# Tuning a minibinder against an FkbM family methyltransferase

The target is an FkbM family methyltransferase from an Actinomycetes bacterium.

Target sequence: MHRLPPALAAAATPRILELLGDGPGRVLELGFAGIHARPLELAGWEVVVVEPDPVRVEQARQRGAQVVDRPEDRFDAVVAPAGAGLEGIEAARAIIVARDGSVHERR

Starting binder: MTEEEIREERIELRRAEVKSLVATIKSFLKKRGMESEKADRLIKRVANYFEDVFENGIENADEEELEELLEESEEVLKELMSQ

Modelled complex:
């Protein structure tokens, strides 16, 4: 999985929200250490975080993020970096953050 | 990873969390324009607060400063989204 610099990932938050809209619903944030979780929660989403890096898992949990190892539920959307493997993830929508920080919805 | 590298990553992630909230606040303010007196007060509060922070440099903020920024940014965004 390719990891964006945290600042670039953070800058994508408004575009992620433009594409998703407001909740309610469940969103999976994959590989961003929960950076988007609070803005999404304030917009009405229940956010579940998957983070492969164990150091970043601990940091996300210390900030109160709901971090899981293996997402077993269905989600209304997944937010993931370009190139991330989405196999095994059940999500109705996929919001992709490209390496340059641009955001698009994948069908 | 060393203890210092872990601390540096923690700080970088907290900075990113602040930036995520601030970017969202700025986006909401840009879209709203001159809609209400409450929105105007929030815009003014955000502008004054983040001008003080950016003079000190978010890139140089310590953990305590980042926690304050997180709390304030969260409160502002929460209020904007409740309108």
């Amino acid at each position: 999985m390719h990891r964006l610099p945290p600042a670039l990932a953070a800058a994508a938050t408004p575009r992620i929200l433009e594409l998703l809209g407001d909740g309610p619903g469940r969103v999976l944030e994959l590989g961003f250490a929960g950076i988007h979780a609070r803005p999404l929660e304030l917009a009405g989403w229940e956010v579940v975080v998957v983070e492969p890096d164990p150091v970043r898992v601990e940091q996300a949990r210390q900030r109160g993020a709901q971090v899981v190892d293996r997402p077993e539920d269905r989600f209304d959307a997944v937010v993931a970096p370009a190139g991330a493997g989405l196999e095994g993830i059940e999500a109705a929508r996929a919001i992709i953050v490209a390496r340059d920080g641009s955001v698009h919805e994948r069908r | 990873m060393t203890e210092e590298e872990i601390r540096e990553e923690r700080i970088e992630l907290r900075r990113a969390e602040v930036k995520s909230l601030v970017a969202t606040i700025k986006s909401f303010l840009k879209k709203r324009g001159m809609e209400s007196e409450k929105a105007d007060r929030l815009i003014k509060r955000v502008a004054n607060y983040f001008e003080d922070v950016f003079e000190n440099g978010i890139e140089n903020a310590d953990e305590e400063e980042l926690e304050e920024l997180l709390e304030e940014s969260e409160e502002v965004l929460k209020e904007l989204m409740s309108q």

All structures here are computed, and every effect on binding is a judgment drawn from the modelled interface rather than a measurement.

## 1. E9A

E9A appears to have no effect on predicted binding. E9, in the binder's first helix, packs against target R56 and forms a salt bridge with it, but also sits near the like-charged D53. Alanine gives up both attraction and repulsion and only grazes target V55, so the two changes may cancel. The starting design remains the running best.

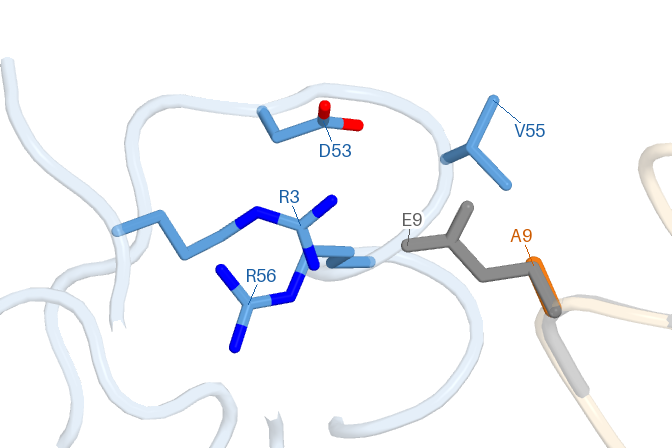
E9A near target D53, V55 and R56, with the old side chain in gray, the new one in orange and target residues in blue. Dashes in these pictures mark polar contacts in a single prediction; only those that persist from model to model count as bonds in the text.

## 2. R10G

In the R10G variant, modelled recognition of the target is intact. The arginine, also in helix 1, rests against target Q59, which glycine hardly reaches. Nearby, binder I6 takes over from M1 against target V55. The arginine's packing seems dispensable, but removing it gains nothing, and R10 stays.

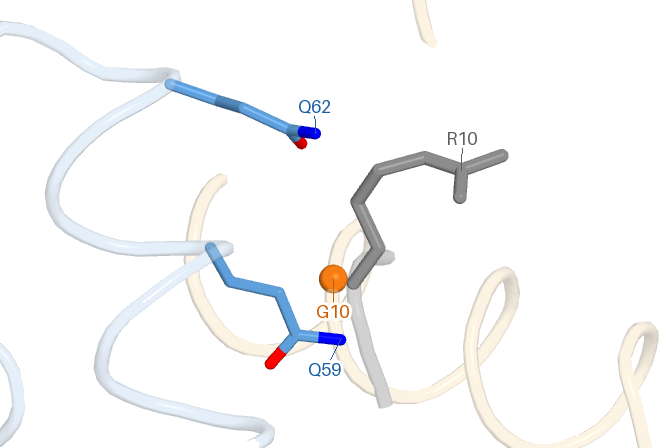
R10G beside target Q59 and Q62.

## 3. S20R

S20R is predicted to hurt binding badly. S20 lies midway along helix 1, tucked against target A10 and I35 and hydrogen bonded to T13 and the I35 backbone. With arginine, the binder has no reliable placement on the target, so there are no new contacts to interpret. Most likely the long, charged side chain cannot fit where the helix approaches so closely. The variant is dropped.

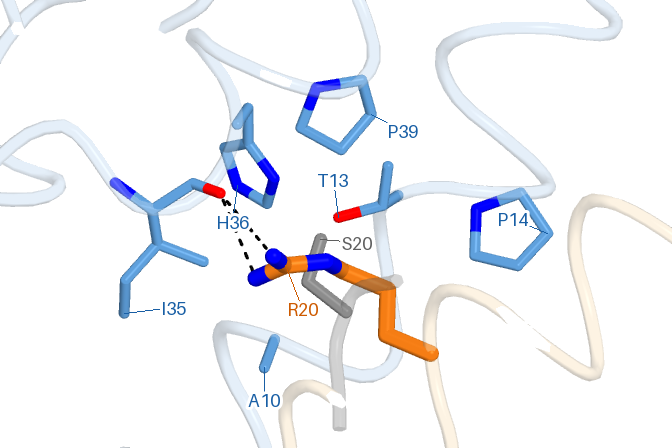
S20R among target A10, T13, P14, I35, H36 and P39.

## 4. K19I

With K19I, the modelled interaction is reinforced. The helix 1 lysine only skims target A7 and A10, whereas isoleucine packs on both and on A11. These alanines form a nonpolar face on a target helix, which probably suits a hydrocarbon side chain better than a charged one. Binder E17 also settles against target I35 and R63, while S20 loses its packing on I35. This variant becomes the running best.

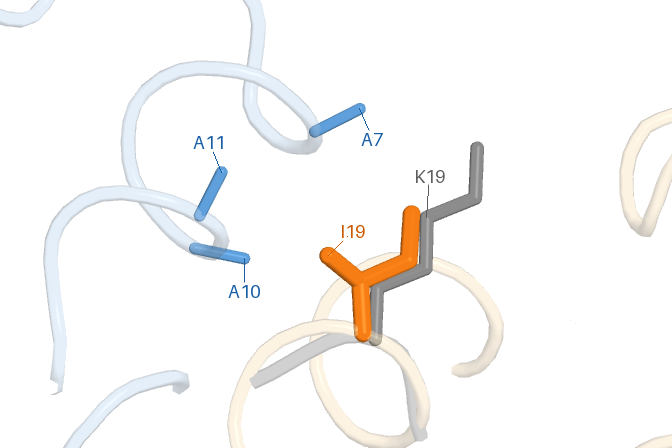
K19I facing target A7, A10 and A11.

## 5. E12D

The E12D binder is expected to bind about as strongly as the running best. E12 in helix 1 leans on target P6, and aspartate, one methylene shorter, almost loses touch with it. That contact apparently contributes little. The substitution is not kept.

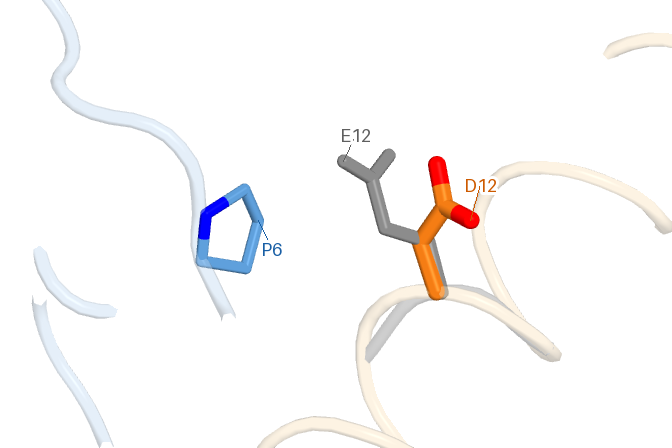
E12D next to target P6.

## 6. R10N

Predicted binding strength for R10N is level with the running best. Asparagine packs on target Q59 as arginine does, and the backbone of binder I6 picks up a hydrogen bond to that glutamine. The new bond brings no evident benefit, and the positive charge does not seem to be missed. R10 is retained.

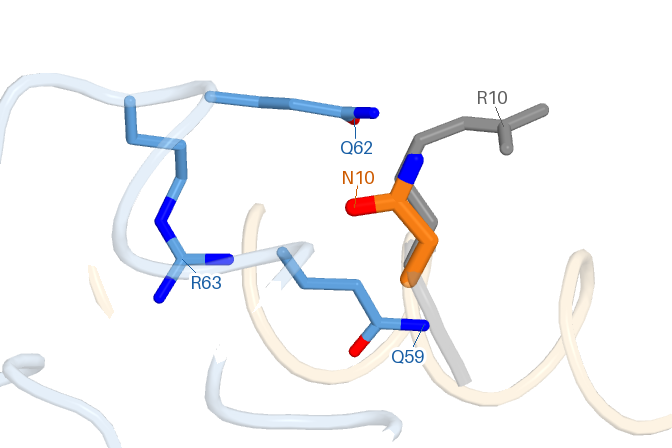
R10N with target Q59, Q62 and R63.

## 7. A23M

A23M appears to leave computed binding unchanged. A23, a helical turn beyond binder positions 19 and 20, packs on target P14. Methionine keeps that contact and extends to target A11. There is evidently room for a flexible nonpolar chain, but the extra coverage earns nothing, and alanine stays.

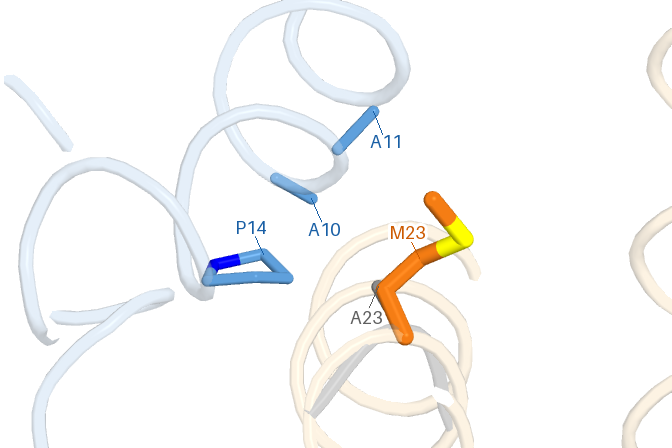
A23M near target A10, A11 and P14.

## 8. A23F

In the A23F variant, predicted recognition again holds steady. Like methionine, phenylalanine spans target A11 and P14, where alanine meets only the proline. Farther away, binder R14 gains a hydrogen bond to target Q62, and E9 stops packing on target R56. Even an aromatic ring is accommodated, which suggests a fairly open site, but it is not adopted.

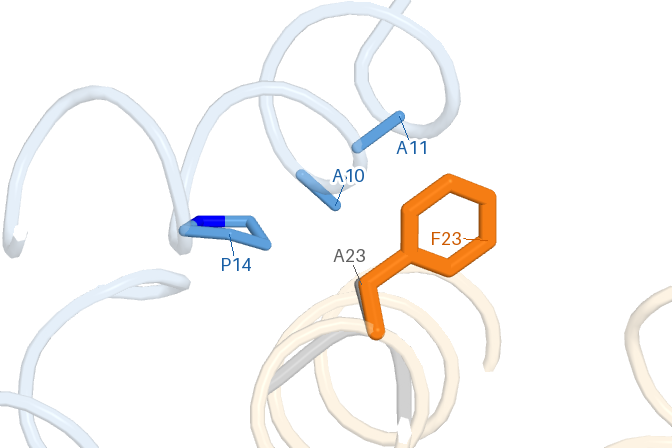
A23F near target A10, A11 and P14.

## 9. R10K

R10K looks neutral for binding in the model. Lysine preserves both the positive charge and the packing on target Q59. Since glycine and asparagine are also tolerated, the target seems to ask little of this side chain. The running best is unchanged.

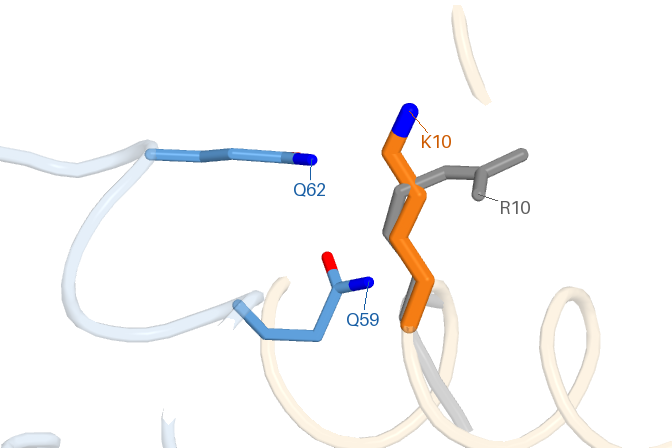
R10K beside target Q59 and Q62.

## 10. L13E

With L13E, the predicted interaction is severely undermined. L13 in helix 1 nestles among target P6, A33, R56 and Q59. Glutamate keeps P6 and Q59 but leaves A33 and R56, forming a salt bridge with target R63 instead.

The whole binder shifts: M1 leaves target V55, E9 comes away from target R56, and new contacts appear, including a salt bridge from binder K31 to target D22. These do not compensate. The leucine probably acts as a hydrophobic anchor, in a place where a carboxylate would be costly to strip of water. L13 stays.

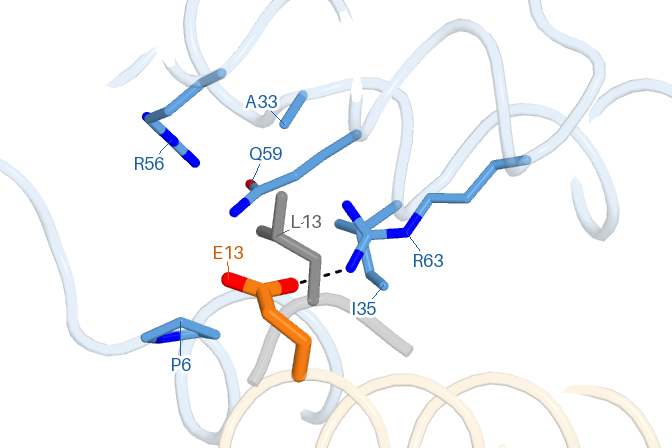
L13E among target P6, A33, I35, R56, Q59 and R63.

## 11. S20A

The S20A binder is predicted to bind more strongly than the running best. Serine packs on target A10 and hydrogen bonds to T13 and the I35 backbone. Alanine forfeits those bonds and simply packs on A10 and T13. Elsewhere, binder R14 gains hydrogen bonds to target Q59 and binder E74 a salt bridge to target R63, while T24 loses contact with target P39.

Taken with the arginine result, this suggests a tight site that prefers a small nonpolar group. A hydroxyl's hydrogen bonds may not repay the cost of burying it. The new running best carries K19I and S20A.

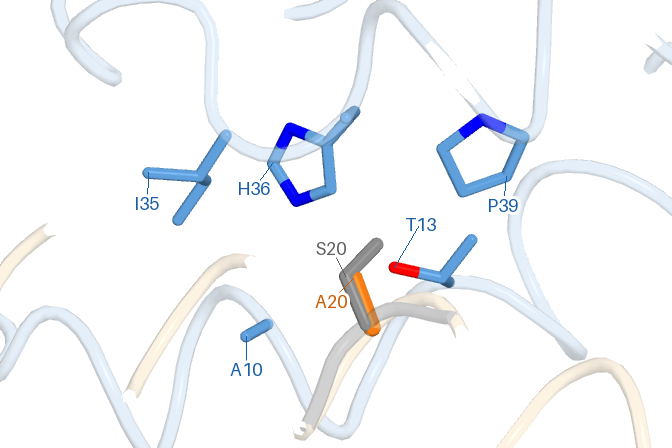
S20A among target A10, T13, I35, H36 and P39.

## 12. I19L

Computed binding strength for I19L seems on a par with the running best. Isoleucine covers target A7, A10 and A11, while leucine packs only on A7. Because the smaller footprint costs nothing apparent, the earlier gain at this position may owe more to replacing lysine with a hydrophobic residue than to the exact fit. I19 is retained.

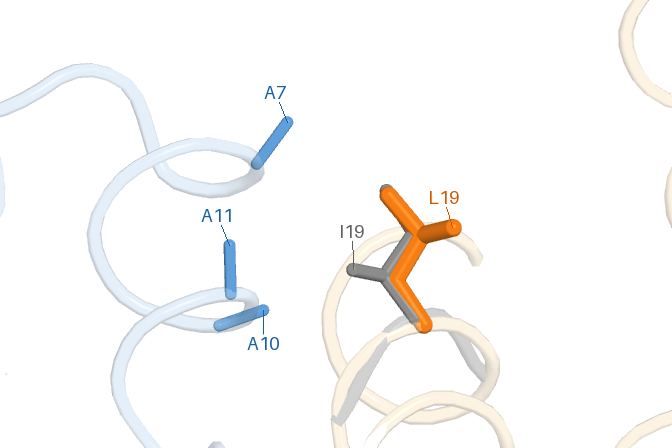
I19L facing target A7, A10 and A11.

## 13. E9A

E9A, now on the K19I and S20A background, appears to make no difference to predicted binding. As before, the salt bridge to target R56 and the unfavorable approach to D53 vanish together, leaving a faint contact with V55. The result supports the idea that this glutamate offers little net benefit. The running best stands.

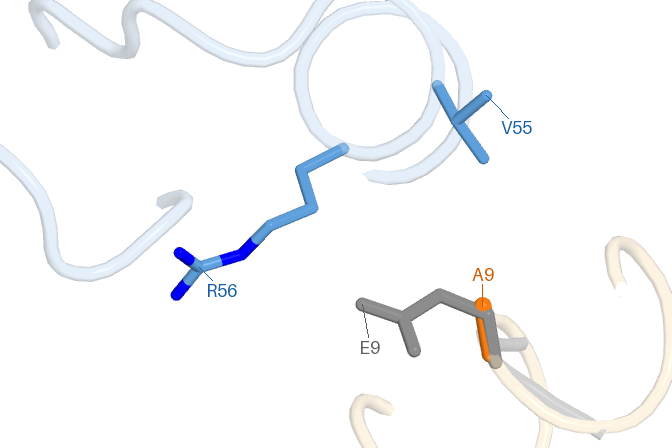
E9A near target V55 and R56.

## 14. L77I

In the L77I variant, modelled recognition is poorer. L77, on the binder's third helix, packs against target P39 and L42, and isoleucine keeps only L42. Binder R14 also loses its hydrogen bond to the target Q59 backbone while gaining one to Q62. The two side chains are isomers, so shape is the likely issue: isoleucine branches closer to the backbone and no longer reaches the proline. L77 stays.

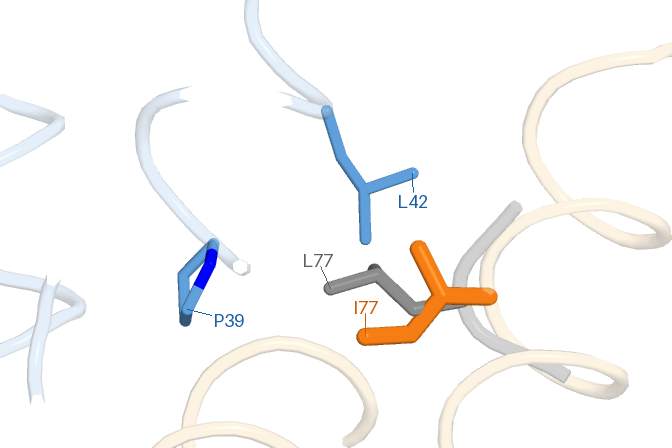
L77I against target P39 and L42.

## 15. E74G

E74G seems binding-neutral in the prediction. E74 in helix 3 packs on target R38 and forms salt bridges with R38 and R63. Glycine loses all of this and just brushes target L42. Binder L21 now packs on R38, which may compensate in part, though binder K78 comes near that same positive charge. The salt bridges seem to matter less than their appearance suggests. The substitution is not carried forward.

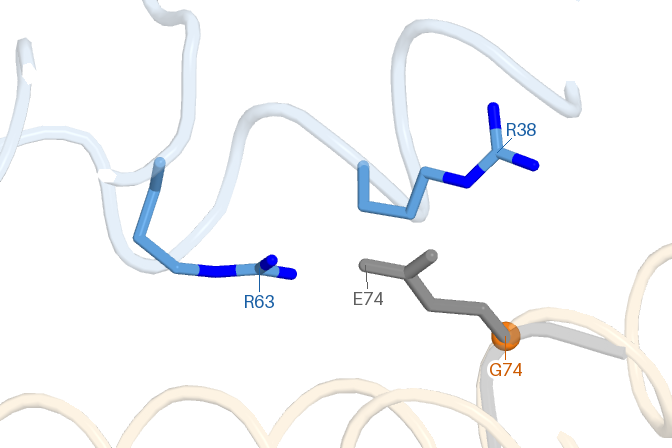
E74G near target R38 and R63.

## 16. A23I

With A23I, the computed interaction is weakened. Isoleucine adds target A11 to alanine's contact with P14, just as the tolerated methionine and phenylalanine do, so neither size nor these contacts explain the loss.

The surroundings offer a clue. Although binder Y49 gains a contact with target A7, binder I19 loses A11, E17 loses I35, and R14 loses its bond to the Q59 backbone. Branching at the β-carbon may disturb how helix 1 sits on the target. A23 is kept.

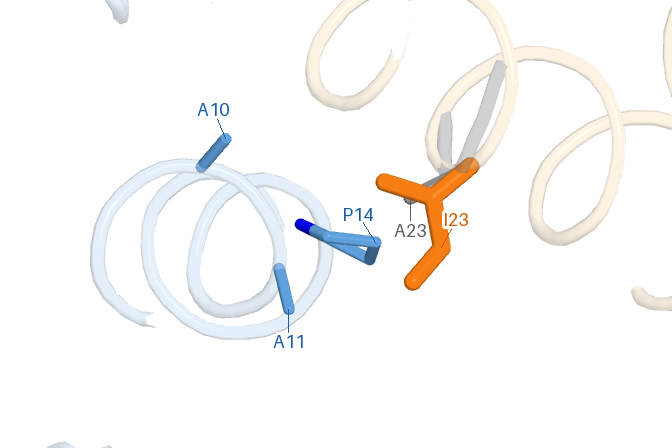
A23I near target A10, A11 and P14.

## The resulting design

The best design overall carries K19I and S20A. Its interface is modelled with confidence, and it is predicted to bind far better than the starting binder.

Final binder: MTEEEIREERIELRRAEVIALVATIKSFLKKRGMESEKADRLIKRVANYFEDVFENGIENADEEELEELLEESEEVLKELMSQ

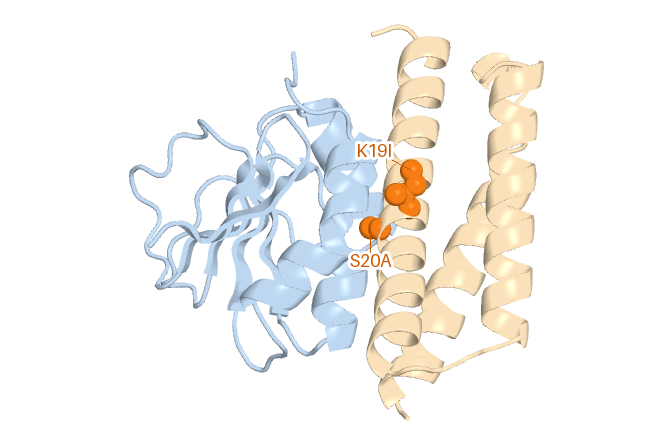
The final complex, with the target in pale blue, the binder in pale orange and the side chains that differ from the start as orange spheres.

## What this target wants from a binder

The predictions favor well-fitted nonpolar side chains along helix 1, supported by helix 3. Binder position 13 favors leucine in the pocket bounded by target P6, A33, R56 and Q59. Position 19 favors isoleucine or leucine over lysine beside the target's alanine-rich helix. Position 20 favors a small residue against target A10 and T13, with alanine ahead of serine. Position 77 favors leucine, which reaches both target P39 and L42.

Binder positions 9, 10, 12 and 74 tolerate the substitutions tried, even those that remove salt bridges. Position 23 needs no more than alanine, though it accepts methionine or phenylalanine. Other modelled contacts, including those of binder R14, A16, E17 and M81, are untested.

The predictions argue most strongly against a negative charge at position 13 and a long, charged side chain at position 20, and also against β-branched isoleucine at positions 23 and 77.